# Redesigning a minibinder for a DUF2132 domain-containing protein

The starting design is a 78-residue, three-helix minibinder, and its target is a DUF2132 domain-containing protein.

Target sequence: MHHDPLHGVKLAEILTLLEKTLGWKTMGETLNINCFINHPRLKSSLTFLRKTPWARTKVEILYLKTFHAHHPATKKLVRNLIEQKKNNTPQKAPEADTFNWPNLKNK

Starting binder: SNRSAELEAVVDALVTPLAAAYYEYMQRQGEGNVSPAIQRQMGRIMNLFDRVLDNNDEDAAEEAIEEVKDFIRRLARQ

Structure prediction before any mutation:
Amino acid sequence: MHHDPLHGVKLAEILTLLEKTLGWKTMGETLNINCFINHPRLKSSLTFLRKTPWARTKVEILYLKTFHAHHPATKKLVRNLIEQKKNNTPQKAPEADTFNWPNLKNK
Amino acid sequence: SNRSAELEAVVDALVTPLAAAYYEYMQRQGEGNVSPAIQRQMGRIMNLFDRVLDNNDEDAAEEAIEEVKDFIRRLARQ
Repeated sequence: MHHDPLHGVKLAEILTLLEKTLGWKTMGETLNINCFINHPRLKSSLTFLRKTPWARTKVEILYLKTFHAHHPATKKLVRNLIEQKKNNTPQKAPEADTFNWPNLKNK
Repeated sequence: SNRSAELEAVVDALVTPLAAAYYEYMQRQGEGNVSPAIQRQMGRIMNLFDRVLDNNDEDAAEEAIEEVKDFIRRLARQ
């Protein structure tokens, strides 16, 4: 149980390892996550993934398949992540004209 | 400083509606069918977020607000 390859691994570590191994472009194309195709920076990618469980799940699955393909827990973990993705439907998209947009004009 | 934290909060506030709109668009189109124009605009938005987060770039933050708003309008029309 303490050999779970996701246990204690932070999202930033996952992205760093994937980027070093595959590069942003390959990650974006493999995951079909457009922000990675044109984006070399870790900070905005982390911010996006923290708010986007469907995308985070795809990244975690790629990590497991890239670095832990032969780990005995990987098959079950991938199955569990796919199931979590089904349950993590994001909030409804707002309409642009009614959303409370942040305002910087007084600073 | 407080201004840096305010700018980070702006990016956080923009990511939530962006991610929701993008998810719904992908469900409608199929994940492999994102058009090049949508890909380019997403890339521009992420670059603006990096300018805000790395450089406290207030002009980039203002641009990001408008670009995300325009992006959500565009996605709704697809």

All structures here are computed, and every change in binding is a model's prediction, not a measurement.

Binder helix 1 runs past target F48, K51 and W54 and along the extended stretch from P90 to L104. Helix 2 meets the target between N34 and F48, with binder D54 forming salt bridges to target R41 and K43. Helix 3 lies against target A96, W101, P102 and L104.

Each mutant is built from and compared with the incumbent, the best design so far. Substitutions are always in the binder.

## 1. Positions 21 and 26

Changing A to F at position 21 and M to Y at position 26 is predicted to diminish binding. F21 spreads over target A93, P94 and A96, while Y26 reaches target W54 and hydrogen-bonds to K58. However, binder P17, A19 and R73 each lose a contact, so the larger rings may displace existing packing. The incumbent stays.

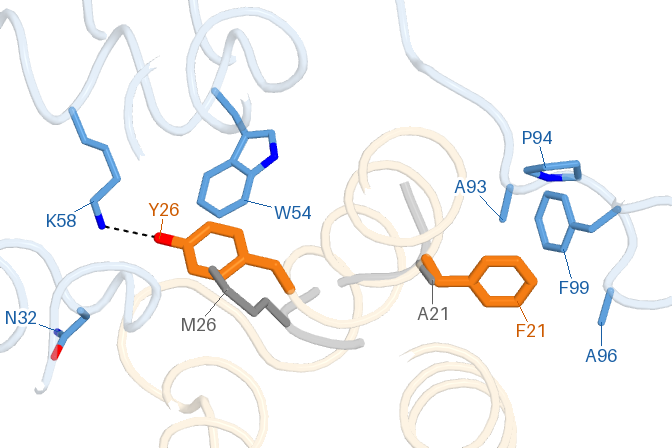
A to F at position 21 and M to Y at position 26 near target W54, K58, A93 and P94, with old side chains gray, new ones orange and target residues blue. Throughout, dashed lines are the polar contacts of just the one model drawn; the text follows the consensus of the predictions, so the two can differ.

## 2. Positions 6 and 22

With E to N at position 6 and Y to R at position 22, the binder is far less likely to bind, by the model. No reliable pose emerges. Binder E6 has no lasting target contact, whereas Y22 hydrogen-bonds to target N34 and rests on W54, making arginine the likelier cause. Both are discarded.

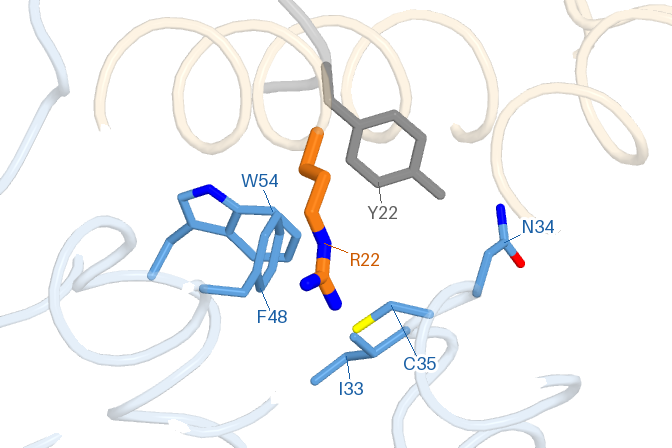
Y to R at position 22, overlaid on the earlier design's pose, near target N34, F48 and W54.

## 3. Positions 24, 42 and 72

This mutant combines E to V at position 24, M to Q at position 42 and I to F at position 72, and the predicted effect is negative. V24 trades a hydrogen bond with the backbone of target A93 for contact with K92, and F72 adds target P94. Q42 hydrogen-bonds to target N34 but abandons C35 and F48, possibly leaving that nonpolar patch undercovered. The incumbent holds.

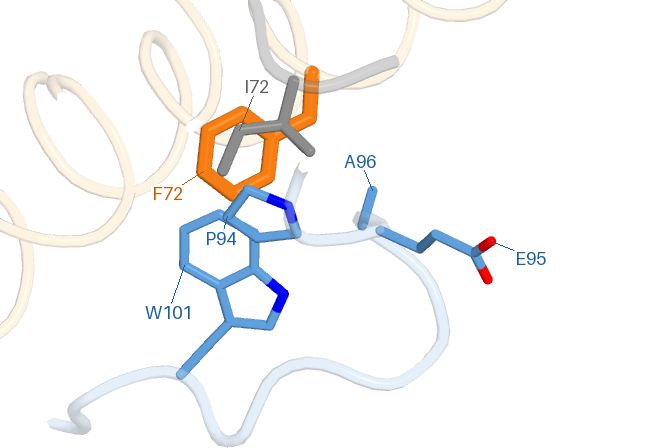
I to F at position 72 beside target P94, A96 and W101.

## 4. Positions 31 and 32

E to Q at position 31 and G to L at position 32 are predicted to be tolerated, with little change. In this binder loop, salt bridges to target K58 and K85 give way to hydrogen bonds with K58 and the N32 backbone. L32, like the glycine, only grazes the target. The charge pairs appear replaceable, but neither substitution is kept.

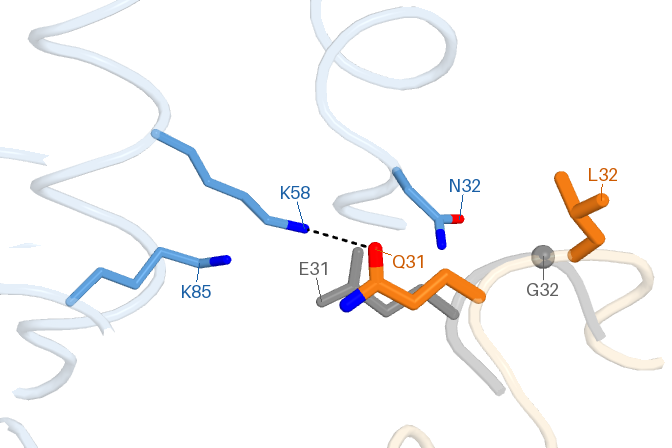
E to Q at position 31 and G to L at position 32 near target N32, K58 and K85.

## 5. Positions 14, 24 and 49

Substituting L to Y at position 14, E to D at position 24 and F to L at position 49 makes the design less likely to bind, by the model. Y14 gains a hydrogen bond to the backbone of target P102, but binder V10 and I65 lose their packing there, perhaps crowded out. The shorter D24 drops its hydrogen bond to target A93, and L49 has no lasting target contact. The mutant is set aside.

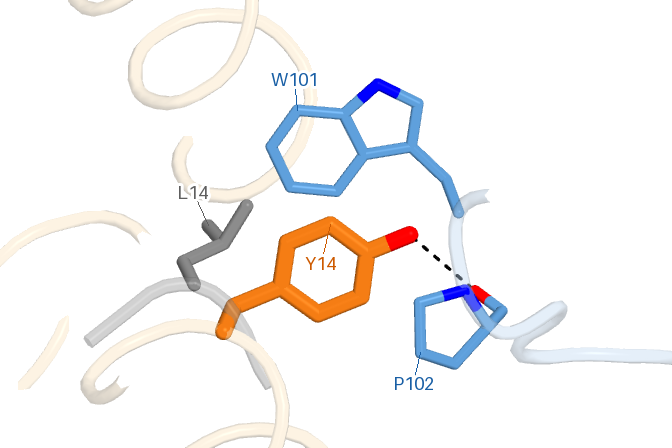
L to Y at position 14 against target W101 and P102.

## 6. Positions 12, 19 and 24

D to T at position 12, A to L at position 19 and E to Q at position 24 are together predicted to be very damaging. T12 mostly lets go of target K51, while Q24 preserves the hydrogen bond to target A93. L19 touches target F48, K51 and T52, but binder V15 leaves F48 and Y22 loses its bond to target N34. Leucine may be wedging helix 1 out of place. None is retained.

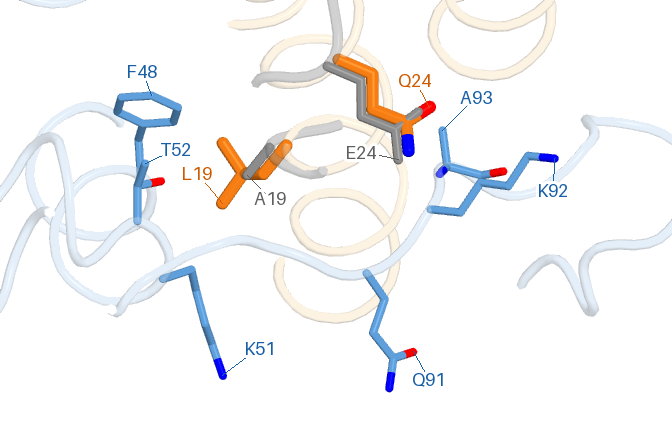
A to L at position 19 and E to Q at position 24 near target F48, K51, T52 and A93.

## 7. Positions 20 and 31

For A to E at position 20 with E to G at position 31, the predicted effect is about neutral. Binder residue 20 shifts from target A93 to P90. Glycine gives up all the steady contacts of E31, again suggesting that its salt bridges are dispensable. The incumbent remains.

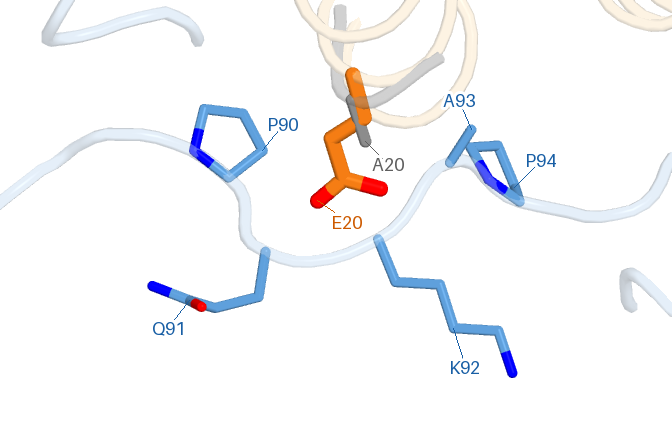
A to E at position 20 beside target P90, A93 and P94.

## 8. Positions 20, 31 and 62

A to F at position 20, E to G at position 31 and E to Q at position 62 are predicted to diminish binding. F20 covers target P90, A93 and P94, while Q62 slips away from target L104. G31 also appears in the neutral mutant 7, so the bulky ring or the weaker L104 contact is more suspect. These are not adopted.

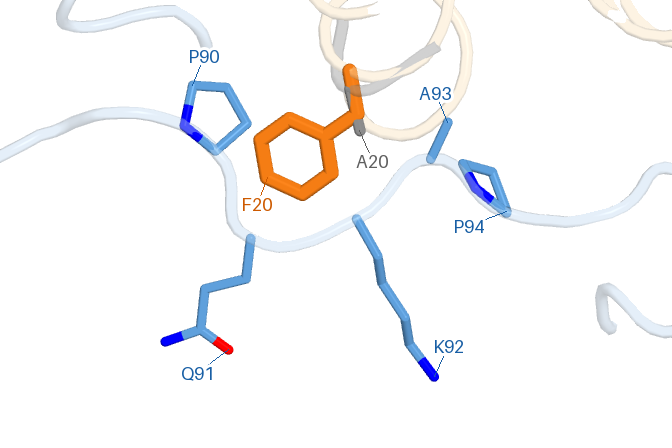
A to F at position 20 beside target P90, A93 and P94.

## 9. Positions 24, 39 and 46

E to V at position 24, Q to M at position 39 and M to F at position 46 are predicted to boost binding. V24 lies on target K92 and A93, and M39 keeps contact with target N34. F46 retains target C35 and S44 and adds F48, a natural partner for an aromatic ring. That pairing plausibly helps, though no substitution is tested alone. This mutant becomes the incumbent.

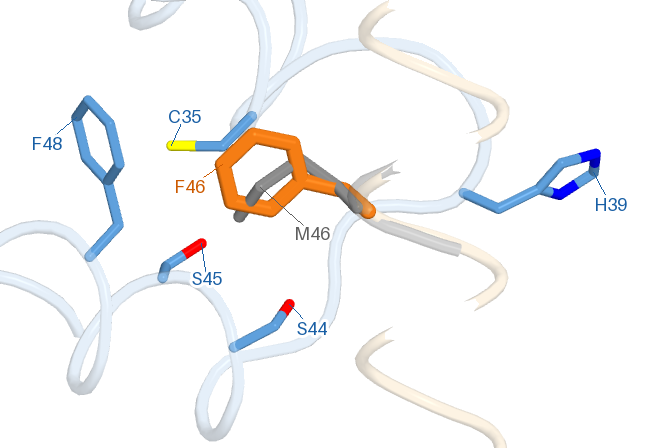
M to F at position 46 among target C35, H39, S44 and F48.

## 10. Positions 22 and 42

With Y to E at position 22 and M to Q at position 42, the predicted effect is positive. Y22, by now bonded to the backbone of target N32, gives way to a glutamate that hydrogen-bonds to the N34 backbone and rests on N34 and W54. Q42 adds hydrogen bonds to target N34 and N38, amide to amide. Unlike in mutant 3, F46 already covers target C35 and F48, which may free position 42 for polar work. Both substitutions join the incumbent.

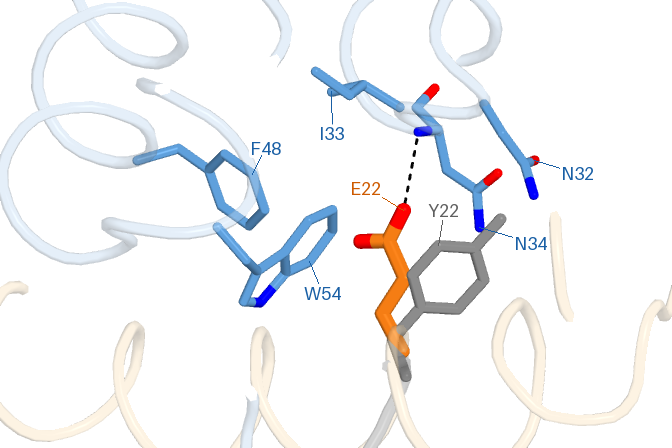
Y to E at position 22 near target N32, N34 and W54.

## 11. Positions 23, 61 and 73

Y to M at position 23, A to I at position 61 and R to K at position 73 leave the design much less likely to bind, by the model. The complex cannot be placed with confidence. In the incumbent, Y23 spans target W54, T89 and P90, R73 pairs with target D97, and A61 only brushes target L104. Losing the flat ring may matter most, but the causes cannot be separated. The incumbent stands.

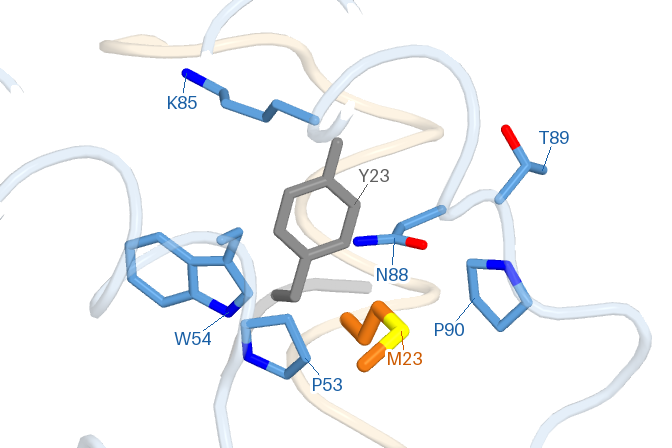
Y to M at position 23 near target W54, T89 and P90.

## 12. Positions 22, 31 and 43

The combination of E to K at position 22, E to M at position 31 and G to A at position 43 is predicted to be severely damaging. K22 loses the hydrogen bond to target N34 and the contact with W54, and M31 finds no lasting partner. A43 touches target N38, but binder M39 loses its packing and Q42 its hydrogen bond there. Together with mutant 2, this suggests that positive charge suits position 22 poorly. All three are dropped.

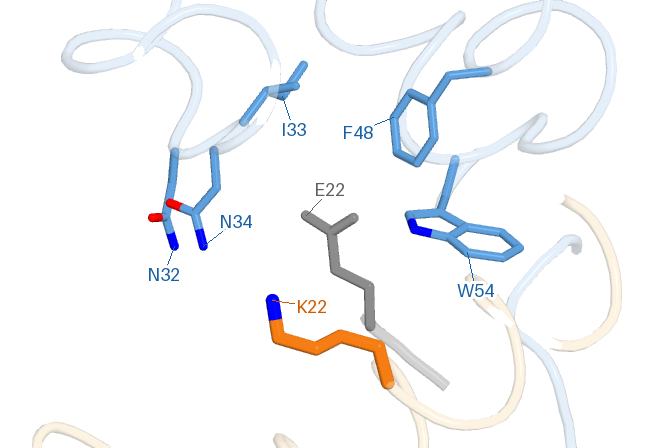
E to K at position 22 near target N34, F48 and W54.

## 13. Positions 19, 23 and 53

A to V at position 19, Y to Q at position 23 and L to F at position 53 are predicted to diminish binding sharply. The model finds no dependable pose. This echoes earlier losses on enlarging binder A19 and removing the Y23 ring, although replacing L53, which lies against target K43, could also contribute. The incumbent is unchanged.

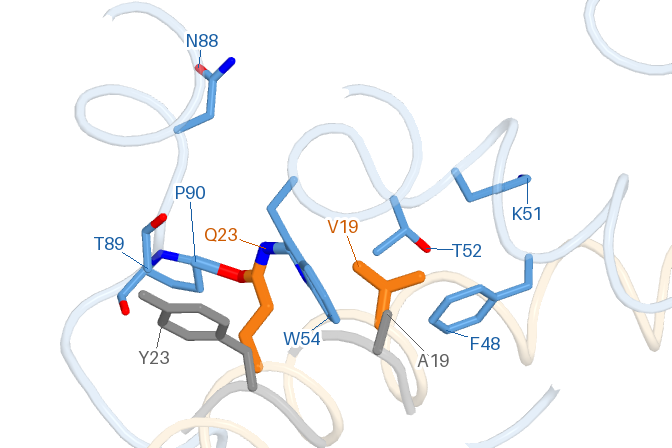
Y to Q at position 23 and A to V at position 19 near target F48, T52, W54 and P90.

## 14. Positions 25, 46 and 58

For Y to N at position 25, F to P at position 46 and E to N at position 58, the predicted effect is strongly negative. Again, the pose is uncertain. In the incumbent, Y25 touches target A93, E58 hardly reaches the target, and F46 sits among target C35, H39, S44 and F48. Proline removes that aromatic ring and lacks a backbone NH, so it probably disrupts helix 2 as well. Nothing carries forward.

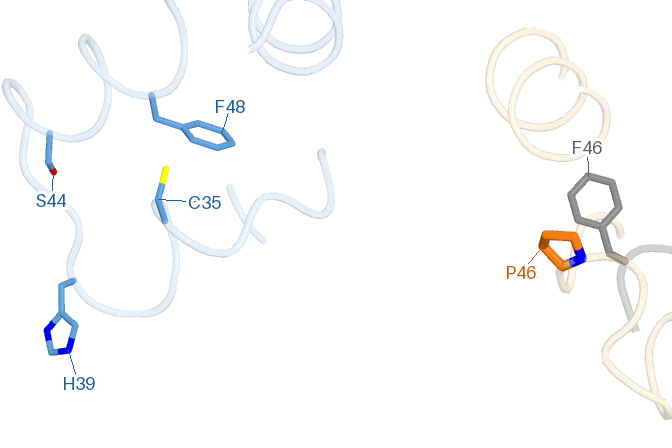
F to P at position 46 among target C35, H39, S44 and F48.

## 15. Positions 6 and 73

E to D at position 6 plus R to N at position 73 is predicted to be highly damaging. Neither acid at position 6 holds a target contact. The short, neutral N73 loses the salt bridge to target D97 and most contact with A96. That is the visible explanation, though position 6 also changes in the heavy loss of mutant 2. The incumbent survives.

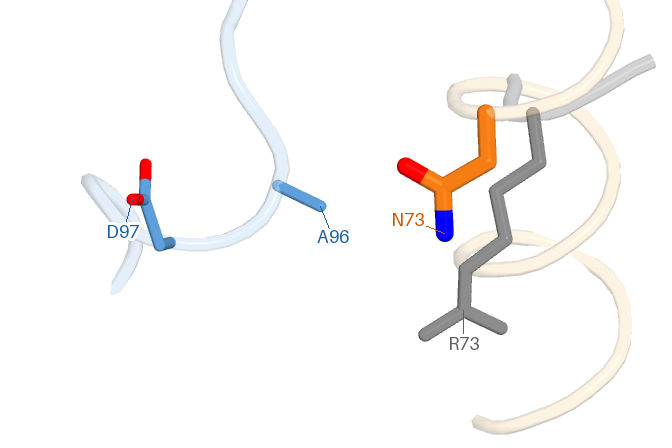
R to N at position 73 near target A96 and D97.

## 16. Positions 28 and 39

R to S at position 28 and M to Y at position 39 make the design far less likely to bind, by the model. S28 loses the hydrogen bond to the backbone of target Q91. Y39 keeps target I37 and N38, but both it and binder E22 stop packing on target N34. A rigid ring may fit here less well than flexible methionine. Neither is kept.

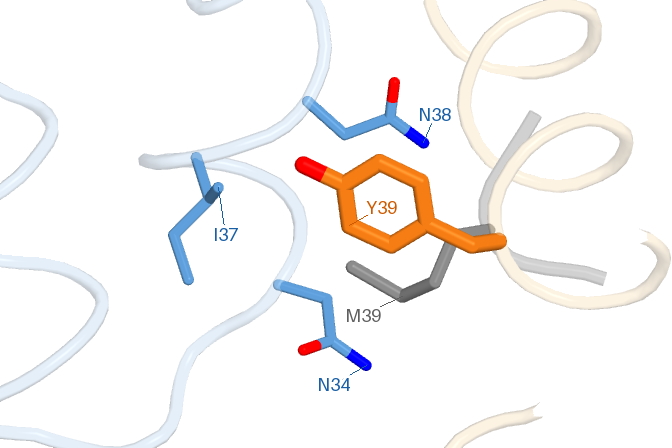
M to Y at position 39 near target N34, I37 and N38.

## 17. Positions 19, 31 and 72

A to G at position 19, E to P at position 31 and I to F at position 72 are predicted to be advantageous. G19 gives up packing on target F48 and T52 but makes a backbone hydrogen bond to W54, and binder V15 gains target T47. Removing the methyl may let helix 1 settle closer, consistent with the losses seen with leucine and valine. P31 still only skims target N32, and F72 touches the same target residues as isoleucine: P94, A96 and W101. Credit cannot be assigned singly, and all three enter the incumbent.

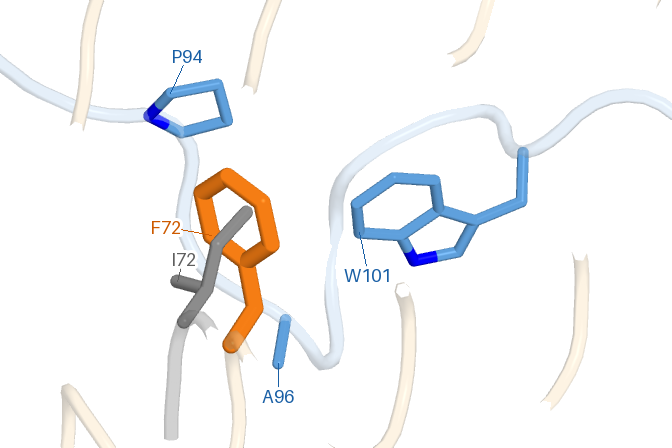
I to F at position 72 against target P94, A96 and W101.

## The final design

Mutant 17 is the best overall, with a confidently modelled interface, and is predicted to be far more likely to bind than the start. It carries G19, E22, V24, P31, M39, Q42, F46 and F72.

Final binder: SNRSAELEAVVDALVTPLGAAEYVYMQRQGPGNVSPAIMRQQGRIFNLFDRVLDNNDEDAAEEAIEEVKDFFRRLARQ

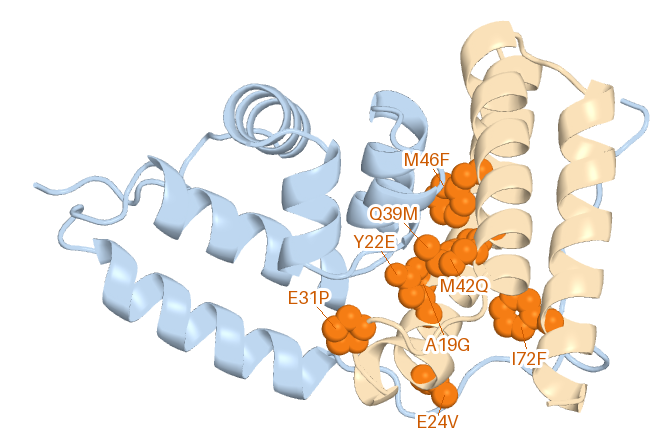
The whole final complex, with the target pale blue, the binder pale orange and side chains that differ from the start as orange spheres.

## What this target wants

Because substitutions come in groups, these preferences are inferences. Around target F48 and W54, the predictions favor a tiny binder residue at position 19 and aromatic rings at positions 23 and 46. Near target N34 and N38, they favor glutamate at 22, flexible methionine at 39 and, with F46 present, glutamine at 42.

Along target P90 to L104, the favored design offers nonpolar packing from binder L7, V10, L14, P17, V24, I65, V68 and F72. The predictions also support keeping binder R28 and R73. Binder D50 and D54 meet target R41, K43 and S44 but are never varied, while the starting salt bridges of binder position 31 seem unnecessary.

The predictions argue against bulk at binder position 19, positive charge at 22, loss of the ring at 23 and proline at 46. Mutants with new aromatics at 14, 20, 21, 26 or 39 also fare worse, a reminder that added contacts need not improve predicted binding.